Nanobody substitutions against a gammaproteobacterial HPt domain-containing protein

The surface covered by the nanobody was a mostly helical face of an HPt domain-containing protein from Gammaproteobacteria, where a hydrophobic patch lay among charged, largely acidic side chains. All structures and outcomes here came from computational prediction, and none was measured in an experiment.

Target sequence: MIDKQKFQEIKEIMGDGFDDFIKLFLQELQADIDILQHTADFDIIHLKAHSQKSSCLLMGAIELADIFLHIEQLAKDKKNVVKLIDKLPVLLKKISQIL

Starting nanobody sequence: QVQLQESGGGLVQAGGSLRLSCAASGSDFTIPVHGWYRQAPGKEREFVAGIAGPSLTVYADSVKGRFTISRDNDTVYLQMNSLKPEDTAVYYCAALAWPRGNSPTRTSYWGQGTQVTVSS

Structure prediction before any mutation:
């Protein structure tokens, strides 16, 4: 779920700001999931999925990053993404409980 | 190996502004995470601001609304507005770098610091 080595490396740089950083990451992830659930604009979907894939890779959230990668690929081709987007709330809940 | 070089420090009147820069040099790296720290005489080094990826930014409470961290490629900036005498410190750049090649381990680096002095 989360790569603990990558997690610890970020904490070393973020210092006392680490808890705020995690809170921001989760808040922006939730906000983007909400957008993805309510938009039909494939350019917005592609942009948000690309951004969140990068953030999830940084945090070591590999499973989330993989789903965002596939959403990004499908959105680029203007293909249906609803089934993948529907997986995101459950995974966000799991990550929030670990963090 | 990555080297970090801070610049932009100096003497400024209270209420003034400064912009610090931190340039990274070295071979074959990417830097996904940067931070700014500061240390005043007789105090412990404290976190000021951090940035991860293009836009995940966090700030210490003491600088929120006055300082802005940003980055352009491998250069990170700290725009410091409405400076107070309490902001007087040596400011350090920190970075988490991913070396390219056969090394999978991310490594943290620190600069030498730049002095910021805010007079009343």
């Amino acid at each position: 779920m989360i790569d603990k080595q990558k997690f610890q490396e970020i904490k070393e740089i973020m210092g006392d700001g680490f808890d705020d950083f995690i809170k921001l990451f989760l808040q922006e992830l939730q906000a983007d999931i909400d957008i993805l659930q309510h938009t039909a604009d494939f350019d917005i979907i592609h942009l948000k999925a690309h951004s969140q894939k990068s953030s999830c890779l940084l945090m070591g959230a590999i499973e989330l990053a993989d789903i965002f990668l596939h959403i990004e690929q499908l959105a680029k081709d203007k293909k249906n993404v609803v089934k993948l987007i529907d997986k995101l709330p459950v995974l966000l809940k799991k990550i929030s409980q670990i963090l | 190996q990555v080297q970090l070089q801070e610049s932009g420090g100096g003497l400024v009147q209270a209420g003034g502004s400064l912009r610090l820069s931190c340039a990274a040099s070295g071979s074959d790296f990417t830097i996904p995470v940067h931070g700014w720290y500061r240390q005043a005489p007789g105090k412990e080094r404290e976190f000021v601001a951090g940035i991860a990826g293009p836009s995940l930014t966090v700030y210490a409470d003491s600088v929120k609304g006055r300082f802005t961290i940003s980055r352009d490629n491998d250069t990170v900036y700290l725009q410091m507005n409405s400076l107070k005498p309490e902001d007087t410190a040596v400011y350090y750049c920190a970075a988490l770098a991913w070396p390219r090649g056969n090394s999978p381990t991310r490594t943290s680096y620190w600069g030498q610091g730049t002095q910021v002095t805010v007079s009343s």

Residues are numbered sequentially along each chain, not by an antibody scheme. At the start, the binder's CDR1 lay against target Ile13 and Leu58, CDR2 gathered around Phe21, and CDR3 met Lys6, Glu9, Ile10, Ile13 and Leu58. Framework residues Tyr37 and Phe47 met the target from Ile13 to Gly17. Each variant was made from and compared with the template, meaning the best design so far.

H34L/G50L/T105S/S108G underperformed the template in silico by a wide margin. All four original residues had only grazed the target, yet the variant could not be placed reliably, leaving no contacts to show which substitution mattered.

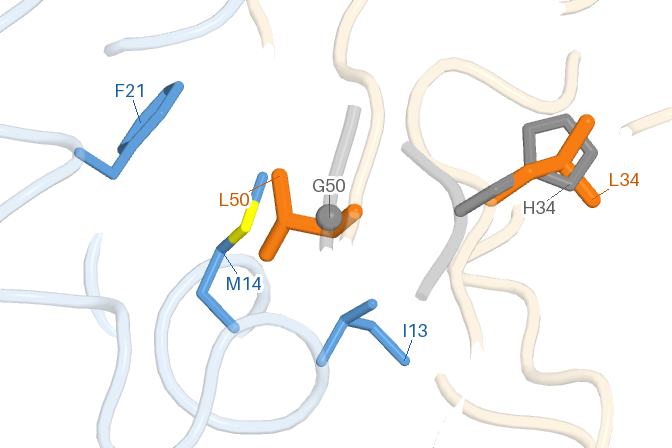
G50L and H34L laid onto the template's pose, with old side chains gray, new ones orange, and target Ile13, Met14 and Phe21 blue. These views use one predicted model apiece and draw its polar contacts as dashes; the description keeps to bonds found in a majority of the models.

A52S/R106H also fell far short. Binder Ala52 had rested on target Phe21, and Arg106 had formed a salt bridge with target Glu9. No dependable complex emerged, perhaps because of the hydroxyl beside the ring, the lost positive charge, or both.

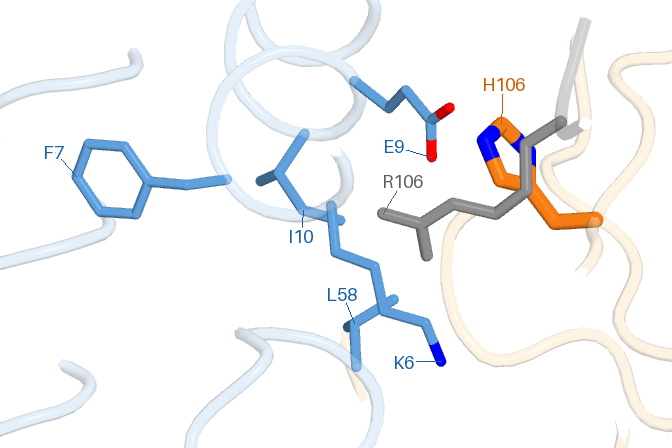
R106H near target Lys6, Glu9, Ile10 and Leu58.

P32G/G50L/G53L/L56K underperformed heavily, and its position on the target was uncertain. It removed the proline that met target Leu58, charged a side chain lying on target Phe21 and Leu24, and enlarged two glycines. Any of these could have contributed.

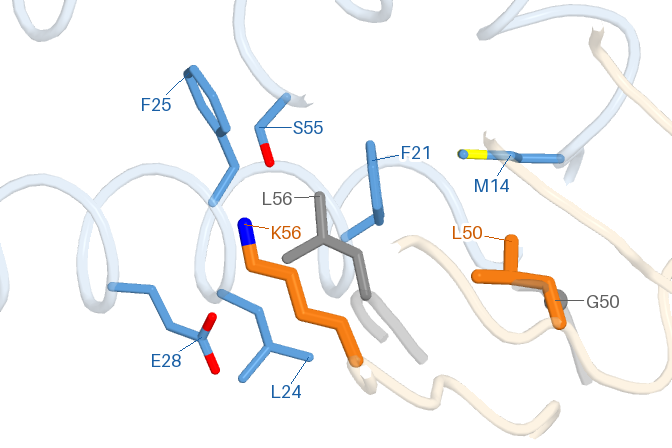
L56K and G50L near target Met14, Phe21, Leu24 and Glu28.

L56R/A94F underperformed by a large margin, with no convincing placement on the target. Binder Leu56 had lain on target Phe21, Leu24 and Glu28, and binder Ala94 on target Ile13. Phenylalanine may have crowded Ile13, but the effects of the two substitutions could not be separated.

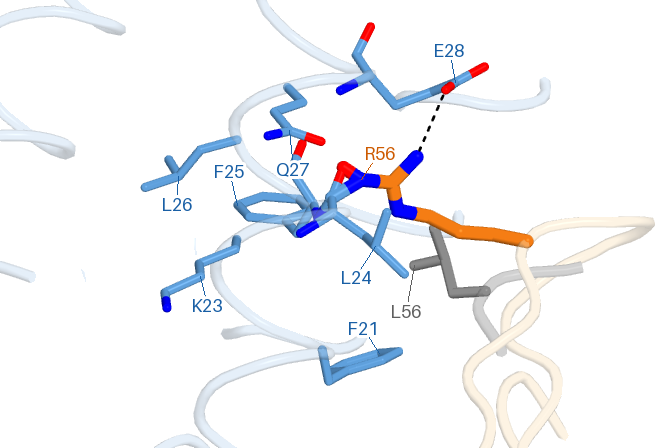
L56R near target Phe21, Leu24 and Glu28.

G50W alone ranked far below the template and gave no credible binding geometry. Binder Gly50 had just brushed target Met14. Since both Leu50 variants had also fared badly, this position probably had little room for a bulky side chain.

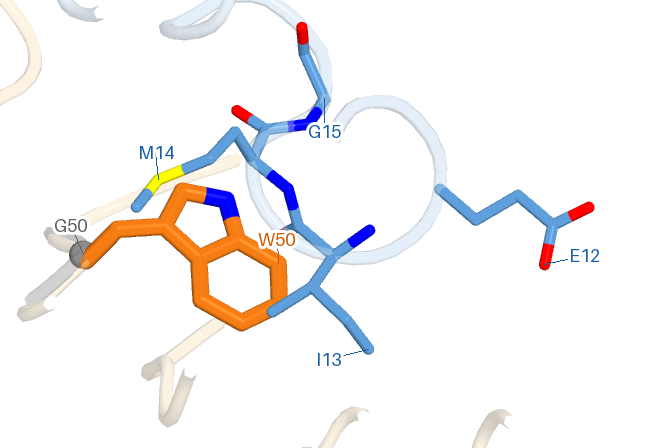
G50W laid onto the template's pose, near target Ile13, Met14 and Gly15.

I51M performed on a par with the template. Both side chains only skimmed target Met14, and small contact shifts elsewhere brought no net advantage, so Ile51 stayed.

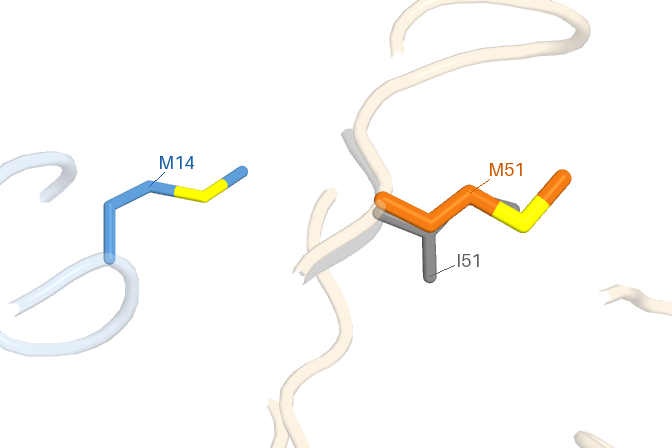
I51M beside target Met14.

A52I/Y59E/T105S/S108N underperformed severely and yielded no trustworthy complex. Of the replaced residues, only Ala52 had packed firmly, against target Phe21. Crowding there was plausible but could not be separated from the other substitutions.

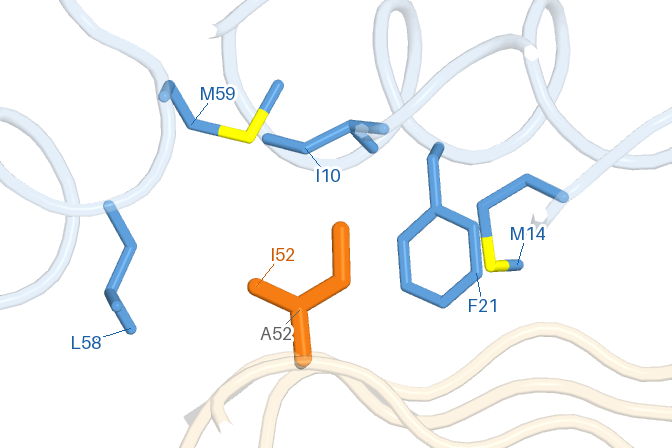
A52I near target Met14, Phe21 and Leu58.

W98E outperformed the starting design in silico and became the template. Binder Trp98 had leaned on target Leu58, whereas Glu98 found no consistent partner. Meanwhile binder Arg106 gained a hydrogen bond to the Leu58 backbone, and Leu96 lost touch with target Ile10. Removing the large ring may have let CDR3 settle differently, though the contacts did not fully explain the gain.

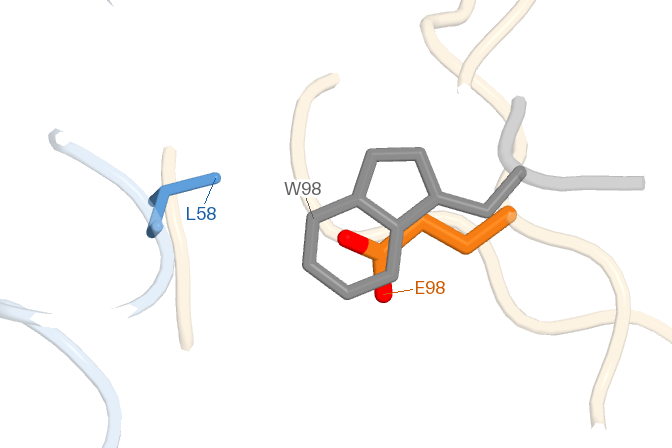
W98E beside target Leu58.

L56V underperformed the new template. The shorter valine still met target Phe21 and Leu24 but no longer extended to Glu28, suggesting that reach mattered at this CDR2 position.

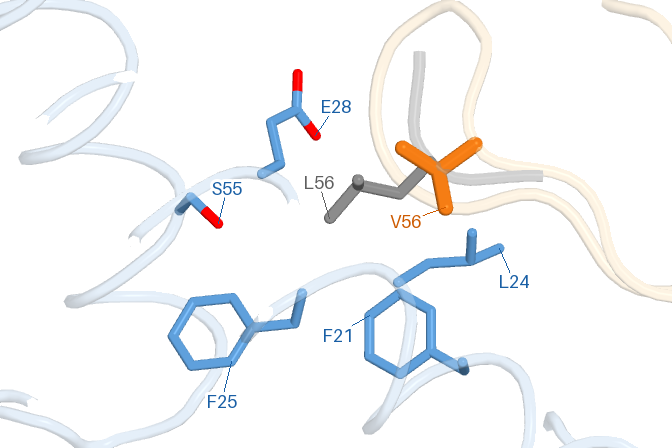
L56V near target Phe21, Leu24 and Glu28.

V33A/S55T/P104Y/R106S outperformed the template, and all four substitutions were carried forward. Two previously idle binder positions joined the interface: Thr55 hydrogen-bonded to target Glu28, while Tyr104 lay against target Leu57 and Ile62 and hydrogen-bonded to Asp66. Tyrosine, with its ring and hydroxyl, suited that mixed surface. Ser106 replaced the salt bridge to target Glu9 with a hydrogen bond, and Ala33 kept target Leu58 but released Ile13. The added contacts probably outweighed these losses, although no single substitution could be credited.

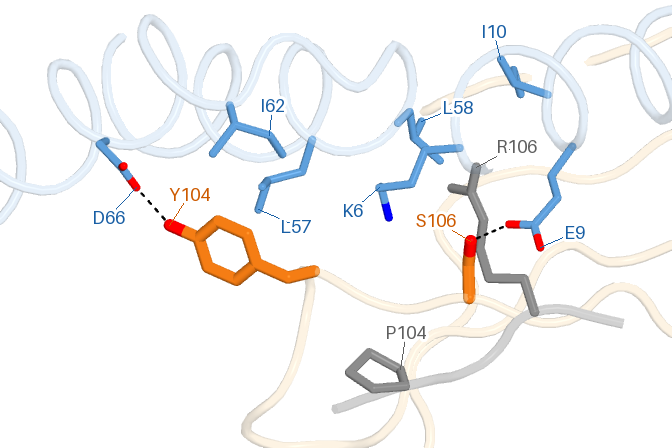
R106S and P104Y with target Glu9, Leu57, Ile62 and Asp66.

P32R/T105P underperformed in silico. Binder Arg32 kept the contact with target Leu58 and added a salt bridge to Glu9, but it also came close to the positive Lys6. Pro105 met target Gln5. Elsewhere, binder Asp61 approached target Asp20, Ala33 lost target Leu58, and Leu56 lost target Glu28. Charge repulsion and disturbed packing may have cost more than the new bonds returned.

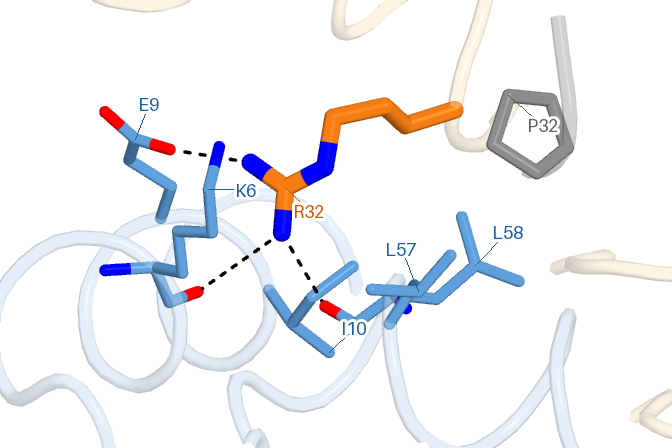
P32R among target Lys6, Glu9, Ile10 and Leu58.

H34Y/E98Q/G101S/Y104D trailed the template by a large margin. Binder Asp104 kept none of the tyrosine's contacts with target Leu57, Ile62 and Asp66, and an acid was a poor chemical match for them. Gln98 gave up a salt bridge to target Lys6 that Glu98 had acquired in this template. Contacts at positions 34 and 101 hardly changed, making the losses at 98 and 104 the likelier causes.

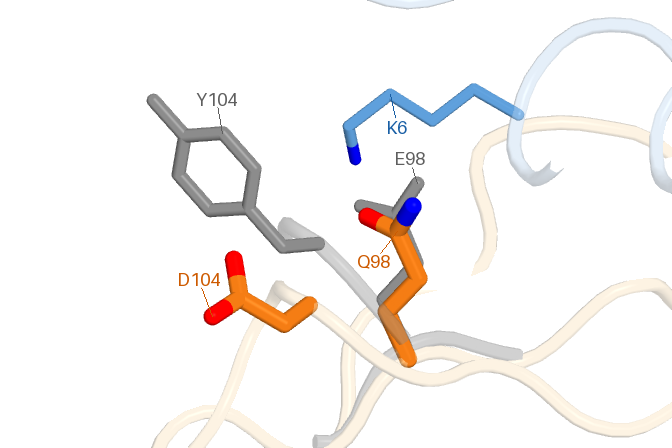
Y104D and E98Q with target Lys6, the old binder laid onto the new pose.

L56V/S106V underperformed sharply. Binder Val56 again fell short of target Glu28, and Thr55 lost its hydrogen bond to that residue too. Val106 traded serine's hydrogen bond to target Glu9 for packing on Lys6 and Glu9 and a backbone bond to Gln5. The earlier L56V result suggested that position 56 explained part of the drop.

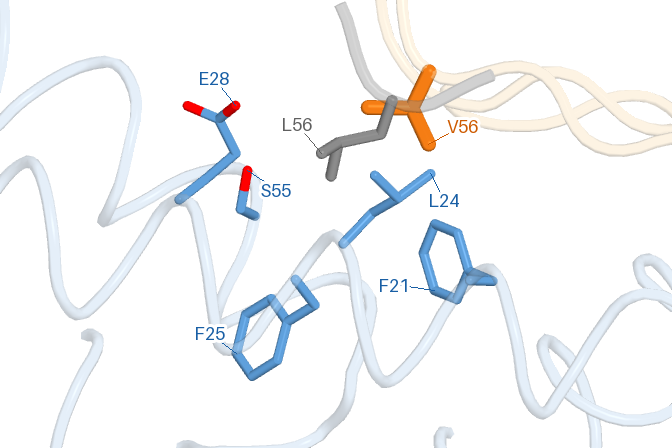
L56V with target Phe21, Leu24, Phe25 and Glu28.

A52Y/T55H/S103V/Y104V ranked far lower than the template and had no reliable placement. It put a large ring next to target Phe21 and replaced three residues that had hydrogen-bonded to target Glu28, Lys6 and Asp66, so several causes were possible.

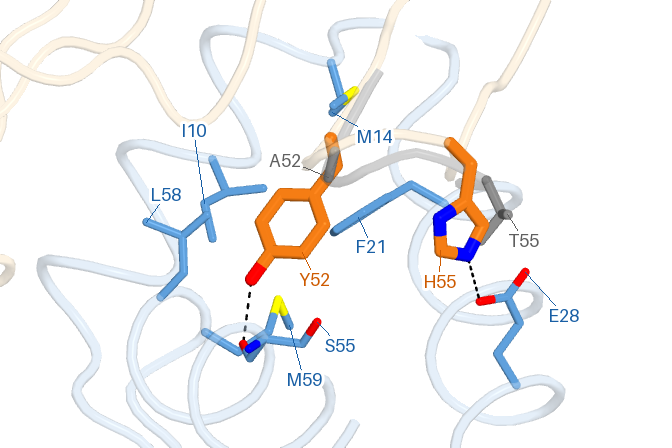
A52Y and T55H near target Met14, Phe21 and Glu28.

L56I roughly matched the template and was not retained. Isoleucine preserved the contacts with target Phe21, Leu24 and Glu28 and added Phe25. Since isoleucine branches near the backbone as valine does, valine's problem was more likely its length.

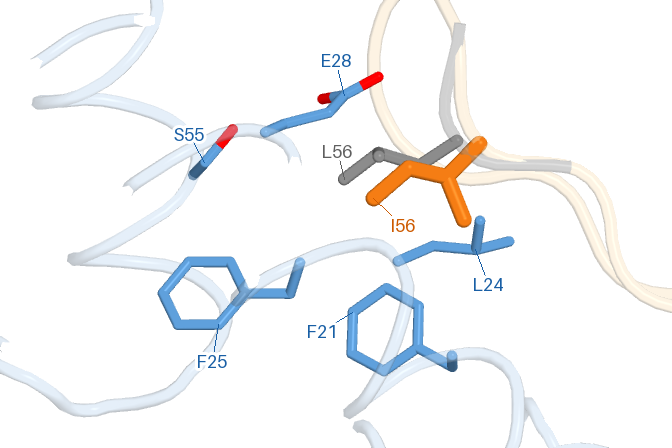
L56I with target Phe21, Leu24, Phe25 and Glu28.

A52V on its own underperformed greatly. Valine touched target Met14 as well as Phe21, but binder Ala33 lost target Leu58 and Thr55 lost its bond to target Glu28. Even this modest enlargement seemed to displace other parts of the interface, consistent with the poor showing of variants carrying serine, isoleucine or tyrosine there.

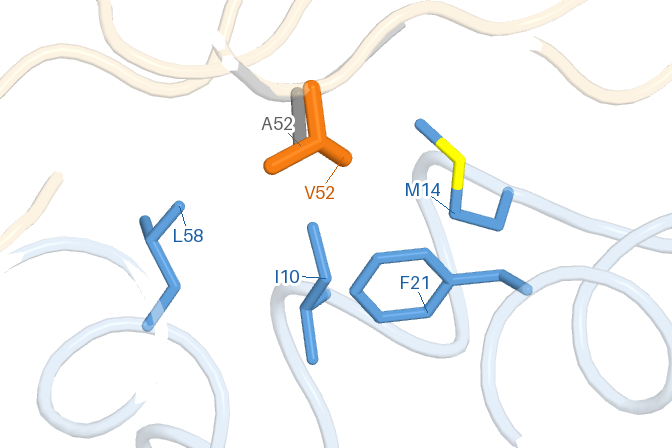
A52V near target Ile10, Met14, Phe21 and Leu58.

L56R/S108N outperformed the template in silico and replaced it. Binder Arg56 left target Leu24 but stayed on Phe21, forming a salt bridge with Glu28 and a hydrogen bond to Ser55. Its long aliphatic stem and charged tip suited that boundary between hydrophobic and acidic surface. Where Ser108 had made only glancing contact, Asn108 packed against target Glu9 and Ile13 and hydrogen-bonded to Glu12 and the Glu9 backbone. These gains apparently outweighed polar contacts lost by binder Tyr37, Thr55 and Glu98. Neither substitution was tested alone. Both had appeared in poor variants of the starting design, which suggested that their companions or the earlier template had been responsible then.

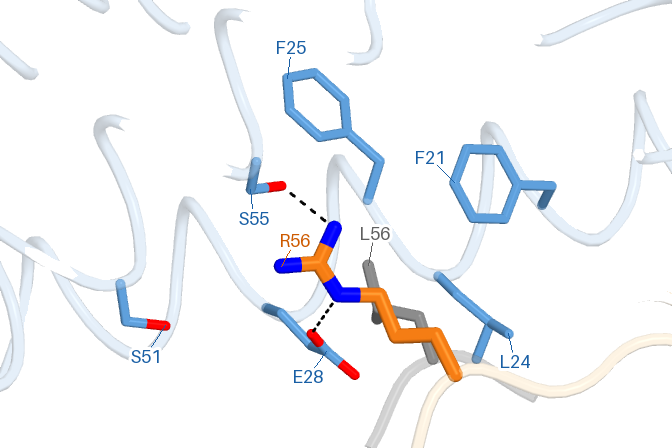
L56R with target Phe21, Leu24, Glu28 and Ser55.

The best design overall was V33A/S55T/L56R/W98E/P104Y/R106S/S108N, which far outperformed the start in silico and had a confidently predicted interface.

Final nanobody sequence: QVQLQESGGGLVQAGGSLRLSCAASGSDFTIPAHGWYRQAPGKEREFVAGIAGPTRTVYADSVKGRFTISRDNDTVYLQMNSLKPEDTAVYYCAALAEPRGNSYTSTNYWGQGTQVTVSS

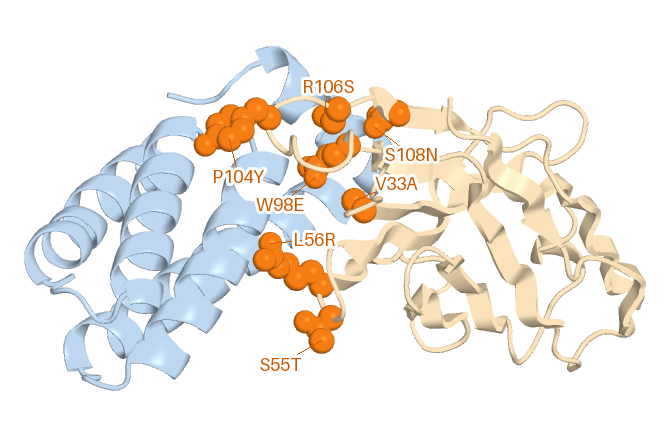
The whole final complex, with the target pale blue, the binder pale orange, and side chains that differ from the start as orange spheres.

The predictions favored a binder that covered the target's hydrophobic patch with closely fitting side chains. Binder Pro32 and Ala33 sat on target Leu58, Ala52 and Val58 on Phe21, Phe47 on the stretch from Met14 to Gly17, and Leu96 on Ile10, Ile13 and Leu58. Around that core, they favored polar partners for the charged residues: a long side chain at binder position 56 reaching target Glu28, arginine in the best design; tyrosine at 104 spanning target Leu57, Ile62 and Asp66; small hydrogen-bonding residues at 106 and 108 for target Lys6, Glu9 and Glu12; and framework Lys64 opposite target Asp20. Several of these preferences rested on combined substitutions.

The predictions disfavored bulk at binder position 50, anything larger than alanine at 52, and valine at 56, and they preferred glutamate to tryptophan at 98. With less certainty, they argued against arginine at 32, beside target Lys6, and against removing the aromatic ring at 104.